Target, a RelE/ParE family toxin of a type II toxin-antitoxin system from Trichonephila (possibly one domain of the protein): MNQERLFYRVTQEKSVVKSLKKVPKMYSPAIQELMCHLEVDPLNASQKSLSGVHNGYIKRIGDWRIIYIVDPKNRTVNLVKMEQRKNVYK

Starting design, a 90-residue minibinder: SIEEVEEQREDLRQLMERNIENWLNFLLDFFEEFLALPGGPGPPPEDPEERREIPEFIRNTLRSFRRAQRIYGRAMRQLRERLRELRRQQ

Predicted starting complex, target first:
Amino acid sequence: MNQERLFYRVTQEKSVVKSLKKVPKMYSPAIQELMCHLEVDPLNASQKSLSGVHNGYIKRIGDWRIIYIVDPKNRTVNLVKMEQRKNVYK
Amino acid sequence: SIEEVEEQREDLRQLMERNIENWLNFLLDFFEEFLALPGGPGPPPEDPEERREIPEFIRNTLRSFRRAQRIYGRAMRQLRERLRELRRQQ
Repeated sequence: MNQERLFYRVTQEKSVVKSLKKVPKMYSPAIQELMCHLEVDPLNASQKSLSGVHNGYIKRIGDWRIIYIVDPKNRTVNLVKMEQRKNVYK
Repeated sequence: SIEEVEEQREDLRQLMERNIENWLNFLLDFFEEFLALPGGPGPPPEDPEERREIPEFIRNTLRSFRRAQRIYGRAMRQLRERLRELRRQQ
């Protein structure tokens, strides 16, 4: 069947919406850059796949990790989890 | 269809315009916070890490803007090529 729609619809789980409110504003441009990339070419937005999750990916922005799942059939991307690495001794 | 691809091209054009406005607003919001102090910008922060944060924020914002513009530009090129292919099939 033809592929009429090129753009992906990006959605966010409730926990991601809450986590985004905690992110310092200095990361807002990088987060928006990721959102732009996910809308247009989500399979190339990150080079790191999430082990054990079909079409799952991880993107790092500063100390934050964003986990998302791509659905090429329905052309959606869902941001499932967003977490901050808290142990600075690493 | 040609009509669907043309609709996507217009949607992308609007996304590109919004991207420019968003980045401008990031910079304006930053400068307004920096300049909103009652006497104008105060002395530089004493902490060397804080002094580096201001130019790094500006540089990272511009880098993210350029990357987002390149992402949208590639998508626009793909839409234009797809439109040319569809028109040849007519």

The site lay mostly on a helical stretch of the target from Lys25 to Val40, which offered the nonpolar Met26, Pro29, Cys36 and Val40 alongside polar residues such as Gln32 and Glu33. It also took in an N-terminal patch, Glu4 to Phe7. The binder laid two helices across this surface. Every complex described here was modeled, and every binding outcome is a prediction from those models, not a measurement.

Each step altered the best design so far, which I call the template. The first change was Glu4Asp, in the binder's first helix, where the glutamate had no steady contact with the target. The variant scored level with the template and was not kept. The aspartate lay near the target's own Glu4, a pairing of like charges that apparently cost little.

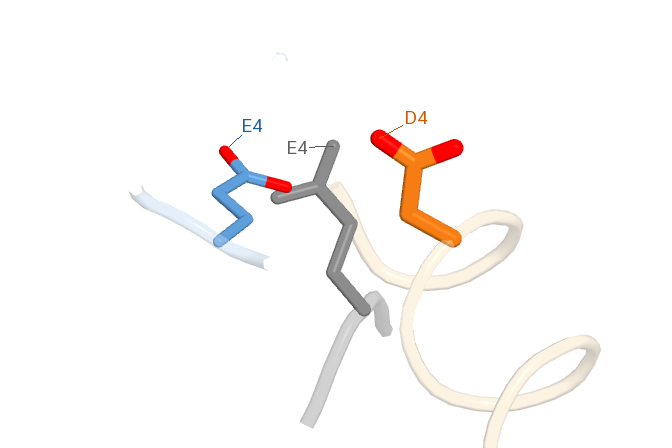
Glu4Asp beside target Glu4, with the old side chain in gray, the new one in orange and target residues in blue. Each close-up shows one of several predicted models, with close polar atoms joined by dashes; only those that persist from model to model count as bonds in the text.

Step 2 was Phe57Ile, in the second helix, replacing a ring that rested against target Met26 and Pro29. Predicted binding hardly moved, and Phe57 stayed. The variant could not be placed on the target with confidence, so this is only weak evidence that a smaller hydrophobic residue would serve.

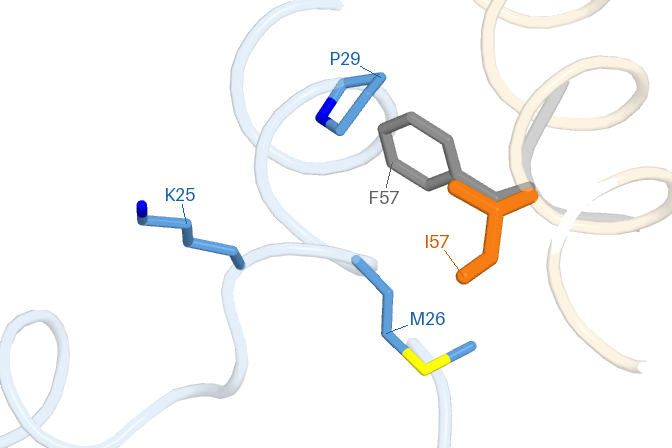
Phe57Ile with target Lys25, Met26 and Pro29.

Next came Ala75Ile, at a second-helix position whose methyl group touched target Val40. This design was expected to be a weaker binder and was dropped. Its pose was uncertain, but a plausible reading is that the helix passed too close to Val40 to fit a bulky, branched side chain.

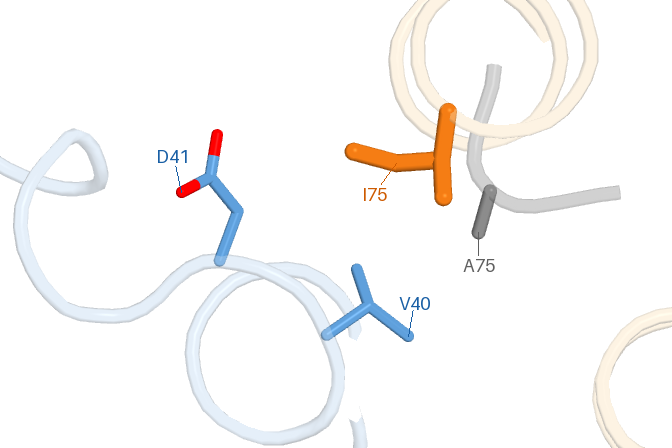
Ala75Ile with target Val40 and Asp41.

In step 4, Gln8Leu replaced a first-helix glutamine that lay against target Arg5 and hydrogen-bonded to the backbone of Leu6. It scored below the template and was discarded. No reliable pose emerged. Leucine's side chain cannot hydrogen-bond, so it may have been a poor neighbor for the exposed backbone of this loop.

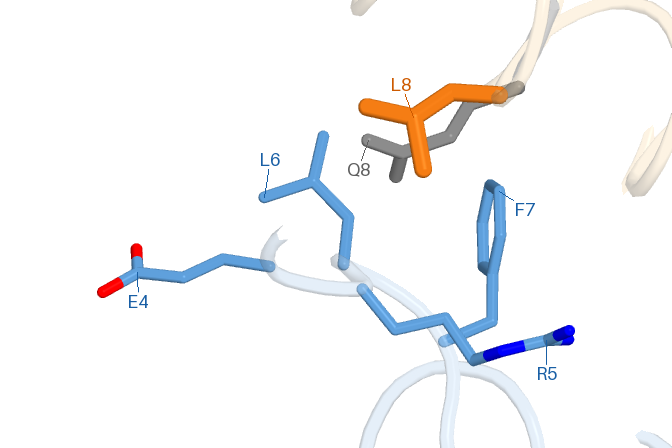
Gln8Leu with target Glu4, Arg5, Leu6 and Phe7.

Glu4Leu then revisited the binder glutamate that lacked a lasting partner. The result was a tie, and the template stood. The leucine did lean on target Glu4, but removing a charge and adding a contact brought no predicted gain, suggesting that this edge of the interface mattered little.

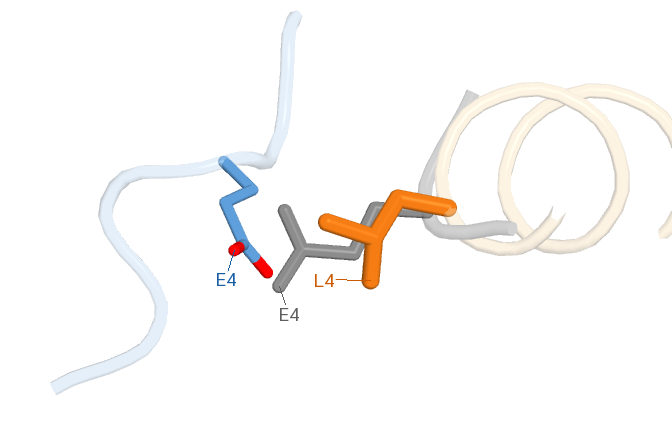
Glu4Leu with target Glu4.

Step 6, Ile71Val, trimmed one carbon from a second-helix side chain that sat against target His37 and Val40. The design was expected to bind about as well as the template and was not adopted. The model left its placement in doubt, so whether valine still reached those residues is unknown.

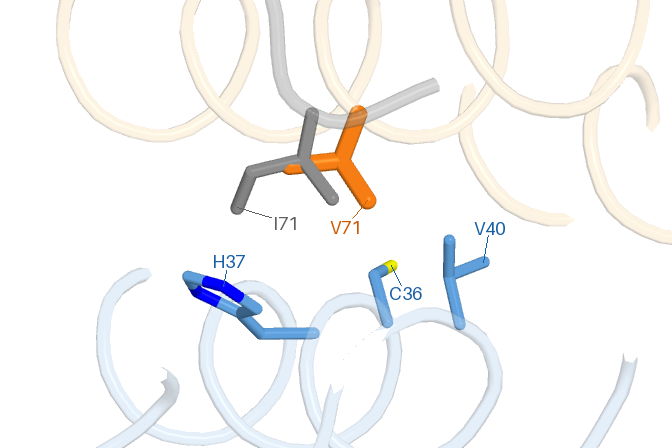
Ile71Val with target Cys36, His37 and Val40.

Step 7 combined Gln8Ser/Leu79Val. Gln8 had its contacts with target Arg5 and Leu6, while Leu79, in the second helix, touched Leu6 and Phe7. The pair scored about even with the template, and neither change was kept.

Ser8 only grazed target residues 4 to 7, and Val79 held on to Leu6 alone. Elsewhere, binder Val5 met target Glu4, and salt bridges formed from binder Glu7 to target Arg5 and from binder Arg82 to target Glu4. The bridge from binder Glu33 to target Lys25 disappeared. Gains may have offset losses, and the glutamine's hydrogen bond was evidently dispensable in this combination.

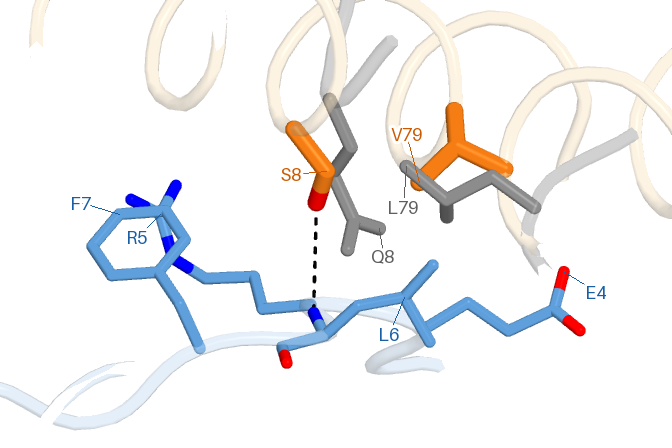
Gln8Ser/Leu79Val with target Glu4, Arg5, Leu6 and Phe7.

Arg82Lys, in step 8, altered a residue late in the second helix that hydrogen-bonded to the backbone of target Gln3. There was no appreciable difference in predicted binding, so arginine remained. The lysine kept the positive charge but found no steady partner, implying that the hydrogen bond contributed little.

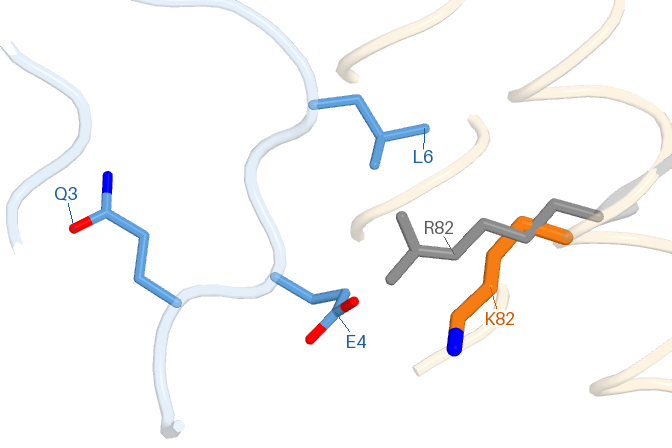
Arg82Lys with target Gln3, Glu4 and Leu6.

Arg82Gln put a neutral side chain in place of the same arginine and its bond to the Gln3 backbone. It also matched the template without displacing it. Glutamine made no lasting contact either, so neither the charge nor the reach of arginine seemed necessary.

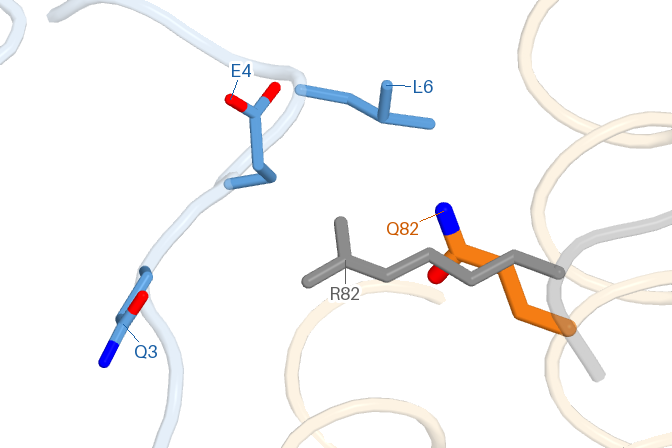
Arg82Gln with target Gln3, Glu4 and Leu6.

Step 10 was Ile71Leu, swapping the isoleucine against target His37 and Val40 for its isomer. This design scored above the template and replaced it. Leucine touched the same two residues, and a salt bridge appeared between binder Arg74 and target Asp41. Leucine branches farther from the backbone than isoleucine or valine and suits a helix better, which may have let this segment settle more comfortably on the target.

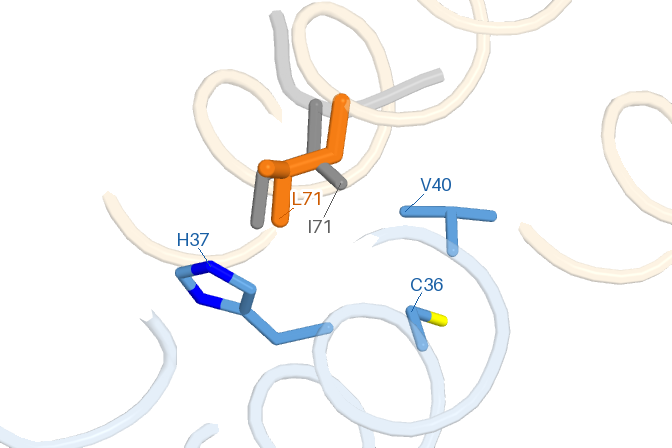
Ile71Leu with target Cys36, His37 and Val40.

On the Leu71 template, Glu4Arg/Ala75Gly changed both the unpartnered first-helix glutamate and the alanine next to target Val40. The combination was expected to be a weaker binder and was set aside. It gave no trustworthy pose. I suspect the glycine, which removes a methyl contact and loosens helices, since position 4 had tolerated two other residues. Neither change was tested alone, however.

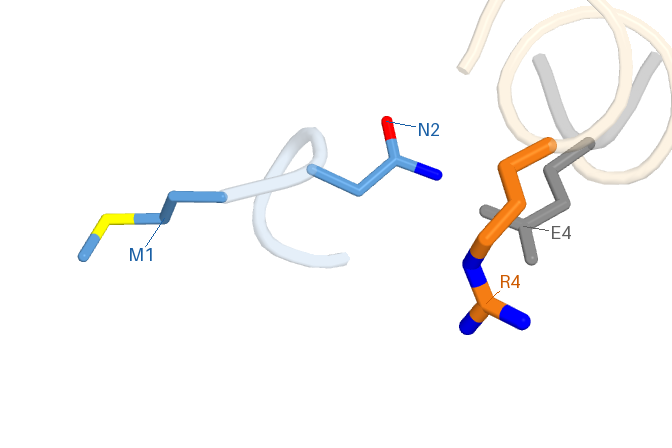
The Glu4Arg change with target Met1 and Asn2.

Step 12, Tyr72His, replaced a second-helix ring that lay on target Cys36 and Val40 and, in this template, hydrogen-bonded to Glu39. The variant scored below the template, and tyrosine was retained. The modeled placement was unreliable, but the shorter, more polar histidine would probably struggle to cover the nonpolar patch and reach Glu39 at once.

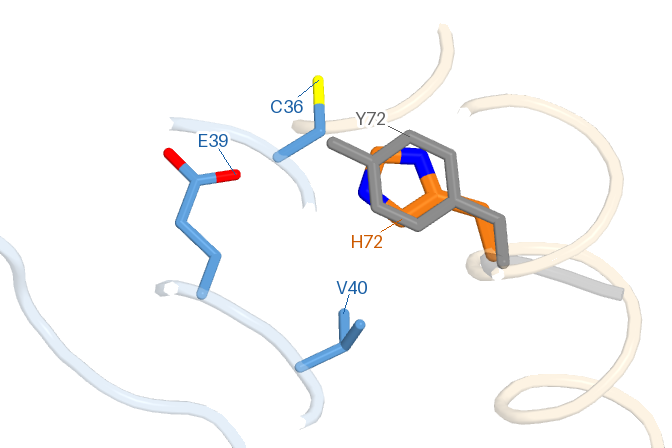
Tyr72His with target Cys36, Glu39 and Val40.

Asn19Thr followed, at a first-helix residue that only brushed target Gln32 and Cys36. A weaker binder was predicted, so the change was not carried forward. With no dependable pose and such light original contacts, the interface offers no clear explanation. Threonine's branching next to the backbone may have been awkward in this spot.

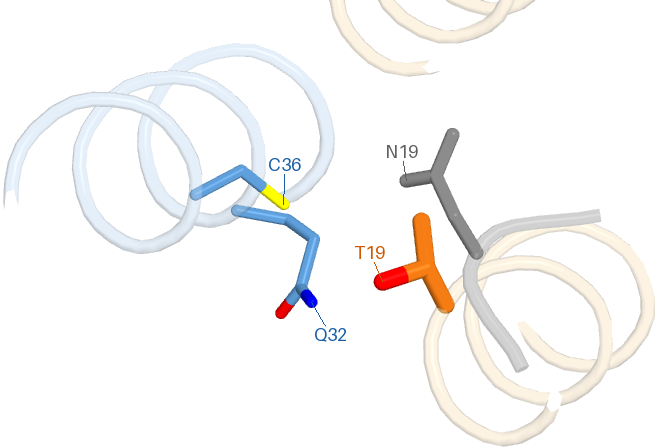
Asn19Thr with target Gln32 and Cys36.

In step 14 the changes were Asn22Gly/Ala75Gly. Asn22, in the first helix, was then in marginal contact with target Gln32, and Ala75 still lay against Val40. The design scored far below the template and was rejected. It could not be positioned confidently. A glycine in each helix may have destabilized the binding face, though the loss cannot be divided between the two.

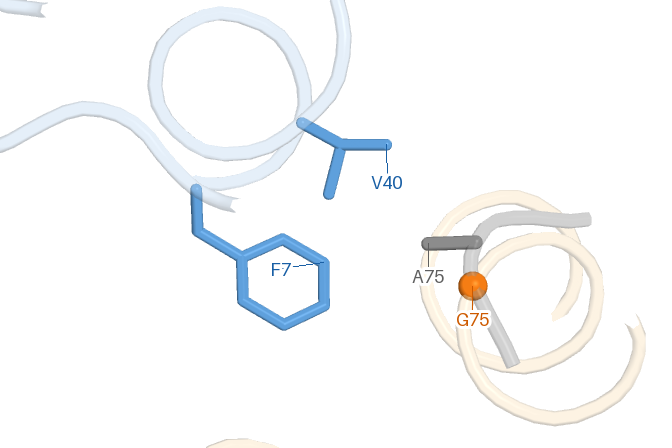
The Ala75Gly change with target Phe7 and Val40.

Leu79Lys was step 15, at a leucine that in this template touched target Leu6. It was expected to be a much weaker binder, and Leu79 stayed. The pose was again uncertain. Since valine had been tolerated here alongside Gln8Ser, the likely trouble was placing a charge against a hydrophobic part of the target.

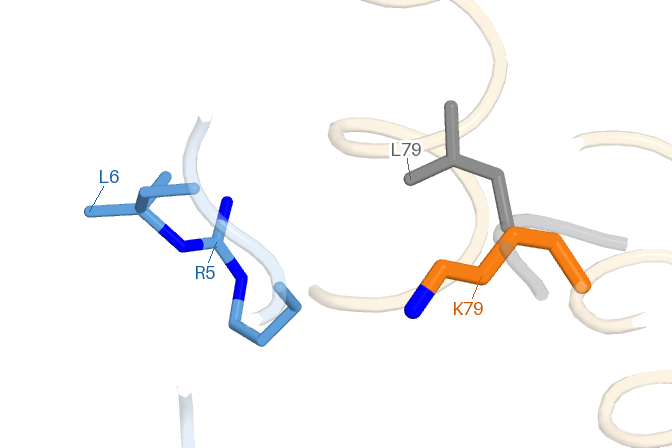
Leu79Lys with target Arg5 and Leu6.

Step 16 made Trp23Tyr in the first helix. The tryptophan had rested on target Pro29 and Gln32 in the starting design but had no steady contact in the current template. The variant scored far above the template and took its place.

Tyr23 lay against Pro29 and Gln32 and hydrogen-bonded to the target backbone at Pro29 and Glu33. Binder Ser64 also gained a bond to the Pro29 backbone, while the bridge from binder Arg74 to target Asp41 was lost. The slimmer ring probably fitted the target helix better, with its hydroxyl reaching backbone atoms that tryptophan had left unused.

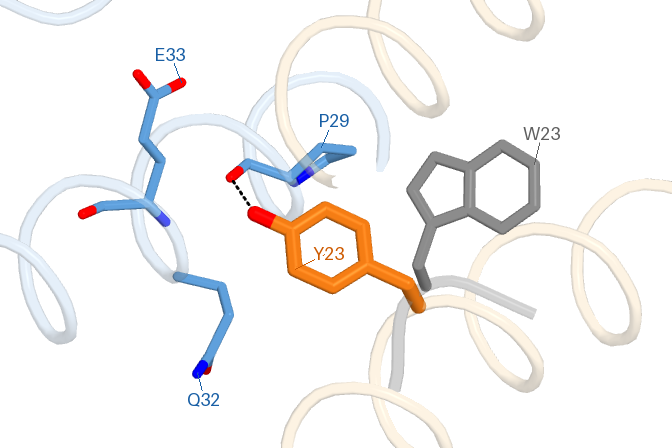
Trp23Tyr with target Pro29, Gln32 and Glu33.

With Tyr23 in place, Asn22Ile/Phe26Ile altered two nearby first-helix residues. Asn22 by now touched and hydrogen-bonded to target Gln32, and Phe26 covered Ser28, Pro29 and Gln32. The double variant was expected to be a stronger binder and became the template.

Ile22 stayed against Gln32 without the hydrogen bond, and Ile26 kept only Ser28 and Pro29. Because contacts were lost rather than gained, they do not explain the result. Two compact hydrophobic side chains may have fitted better around Tyr23, but neither can be credited separately.

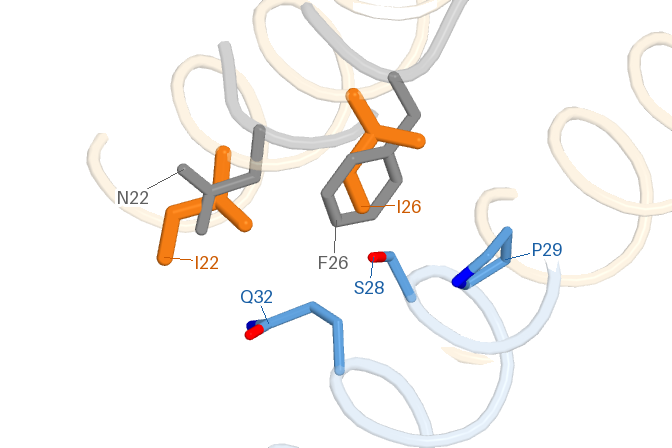
Asn22Ile/Phe26Ile with target Ser28, Pro29 and Gln32.

Step 18, Leu15Ile, replaced a first-helix leucine in contact with target Phe7 and Glu39. It scored on a par with the template, which was left unchanged. Isoleucine kept Phe7 but not Glu39, and binder Arg82 formed a salt bridge with target Glu4. Either the two differences canceled or both were minor.

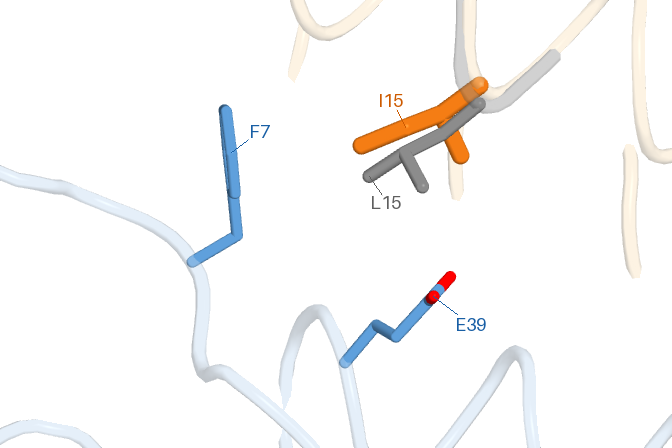
Leu15Ile with target Phe7 and Glu39.

The best design overall came from step 17 and carried Asn22Ile/Trp23Tyr/Phe26Ile/Ile71Leu. It scored far above the starting design, and its interface was modeled with confidence.

Final design: SIEEVEEQREDLRQLMERNIEIYLNILLDFFEEFLALPGGPGPPPEDPEERREIPEFIRNTLRSFRRAQRLYGRAMRQLRERLRELRRQQ

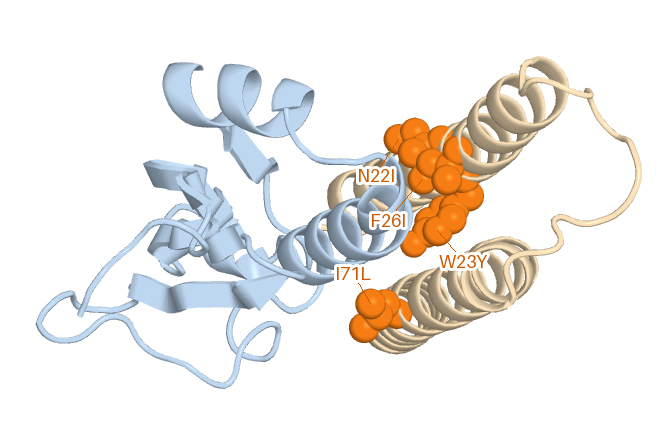
The whole final complex, with the target in pale blue, the binder in pale orange and side chains that differ from the start as orange spheres.

For this target, the predictions favored a close fit along the helix from Pro29 to Val40. Near Pro29 and Gln32, they favored tyrosine at binder position 23, providing both a ring and backbone hydrogen bonds, with the isoleucine pair at 22 and 26. Binder Phe57, Thr61 and Ser64 also surrounded Pro29, and Ser64 and Arg67 engaged target Glu33. Around target Cys36, His37 and Val40, the preferred binder residues were Asn19, Leu71, a Tyr72 able to reach Glu39, and a small alanine at 75.

At the target's Leu6 and Phe7, the models favored hydrophobic side chains at binder positions 15 and 79, and probably a polar one at 8. Positions 4 and 82 offered no predicted gain. The things to avoid, on these predictions, were bulk at 75, a positive charge at 79, leucine at 8, histidine at 72, threonine at 19 and, less certainly, glycine within the contacting helices.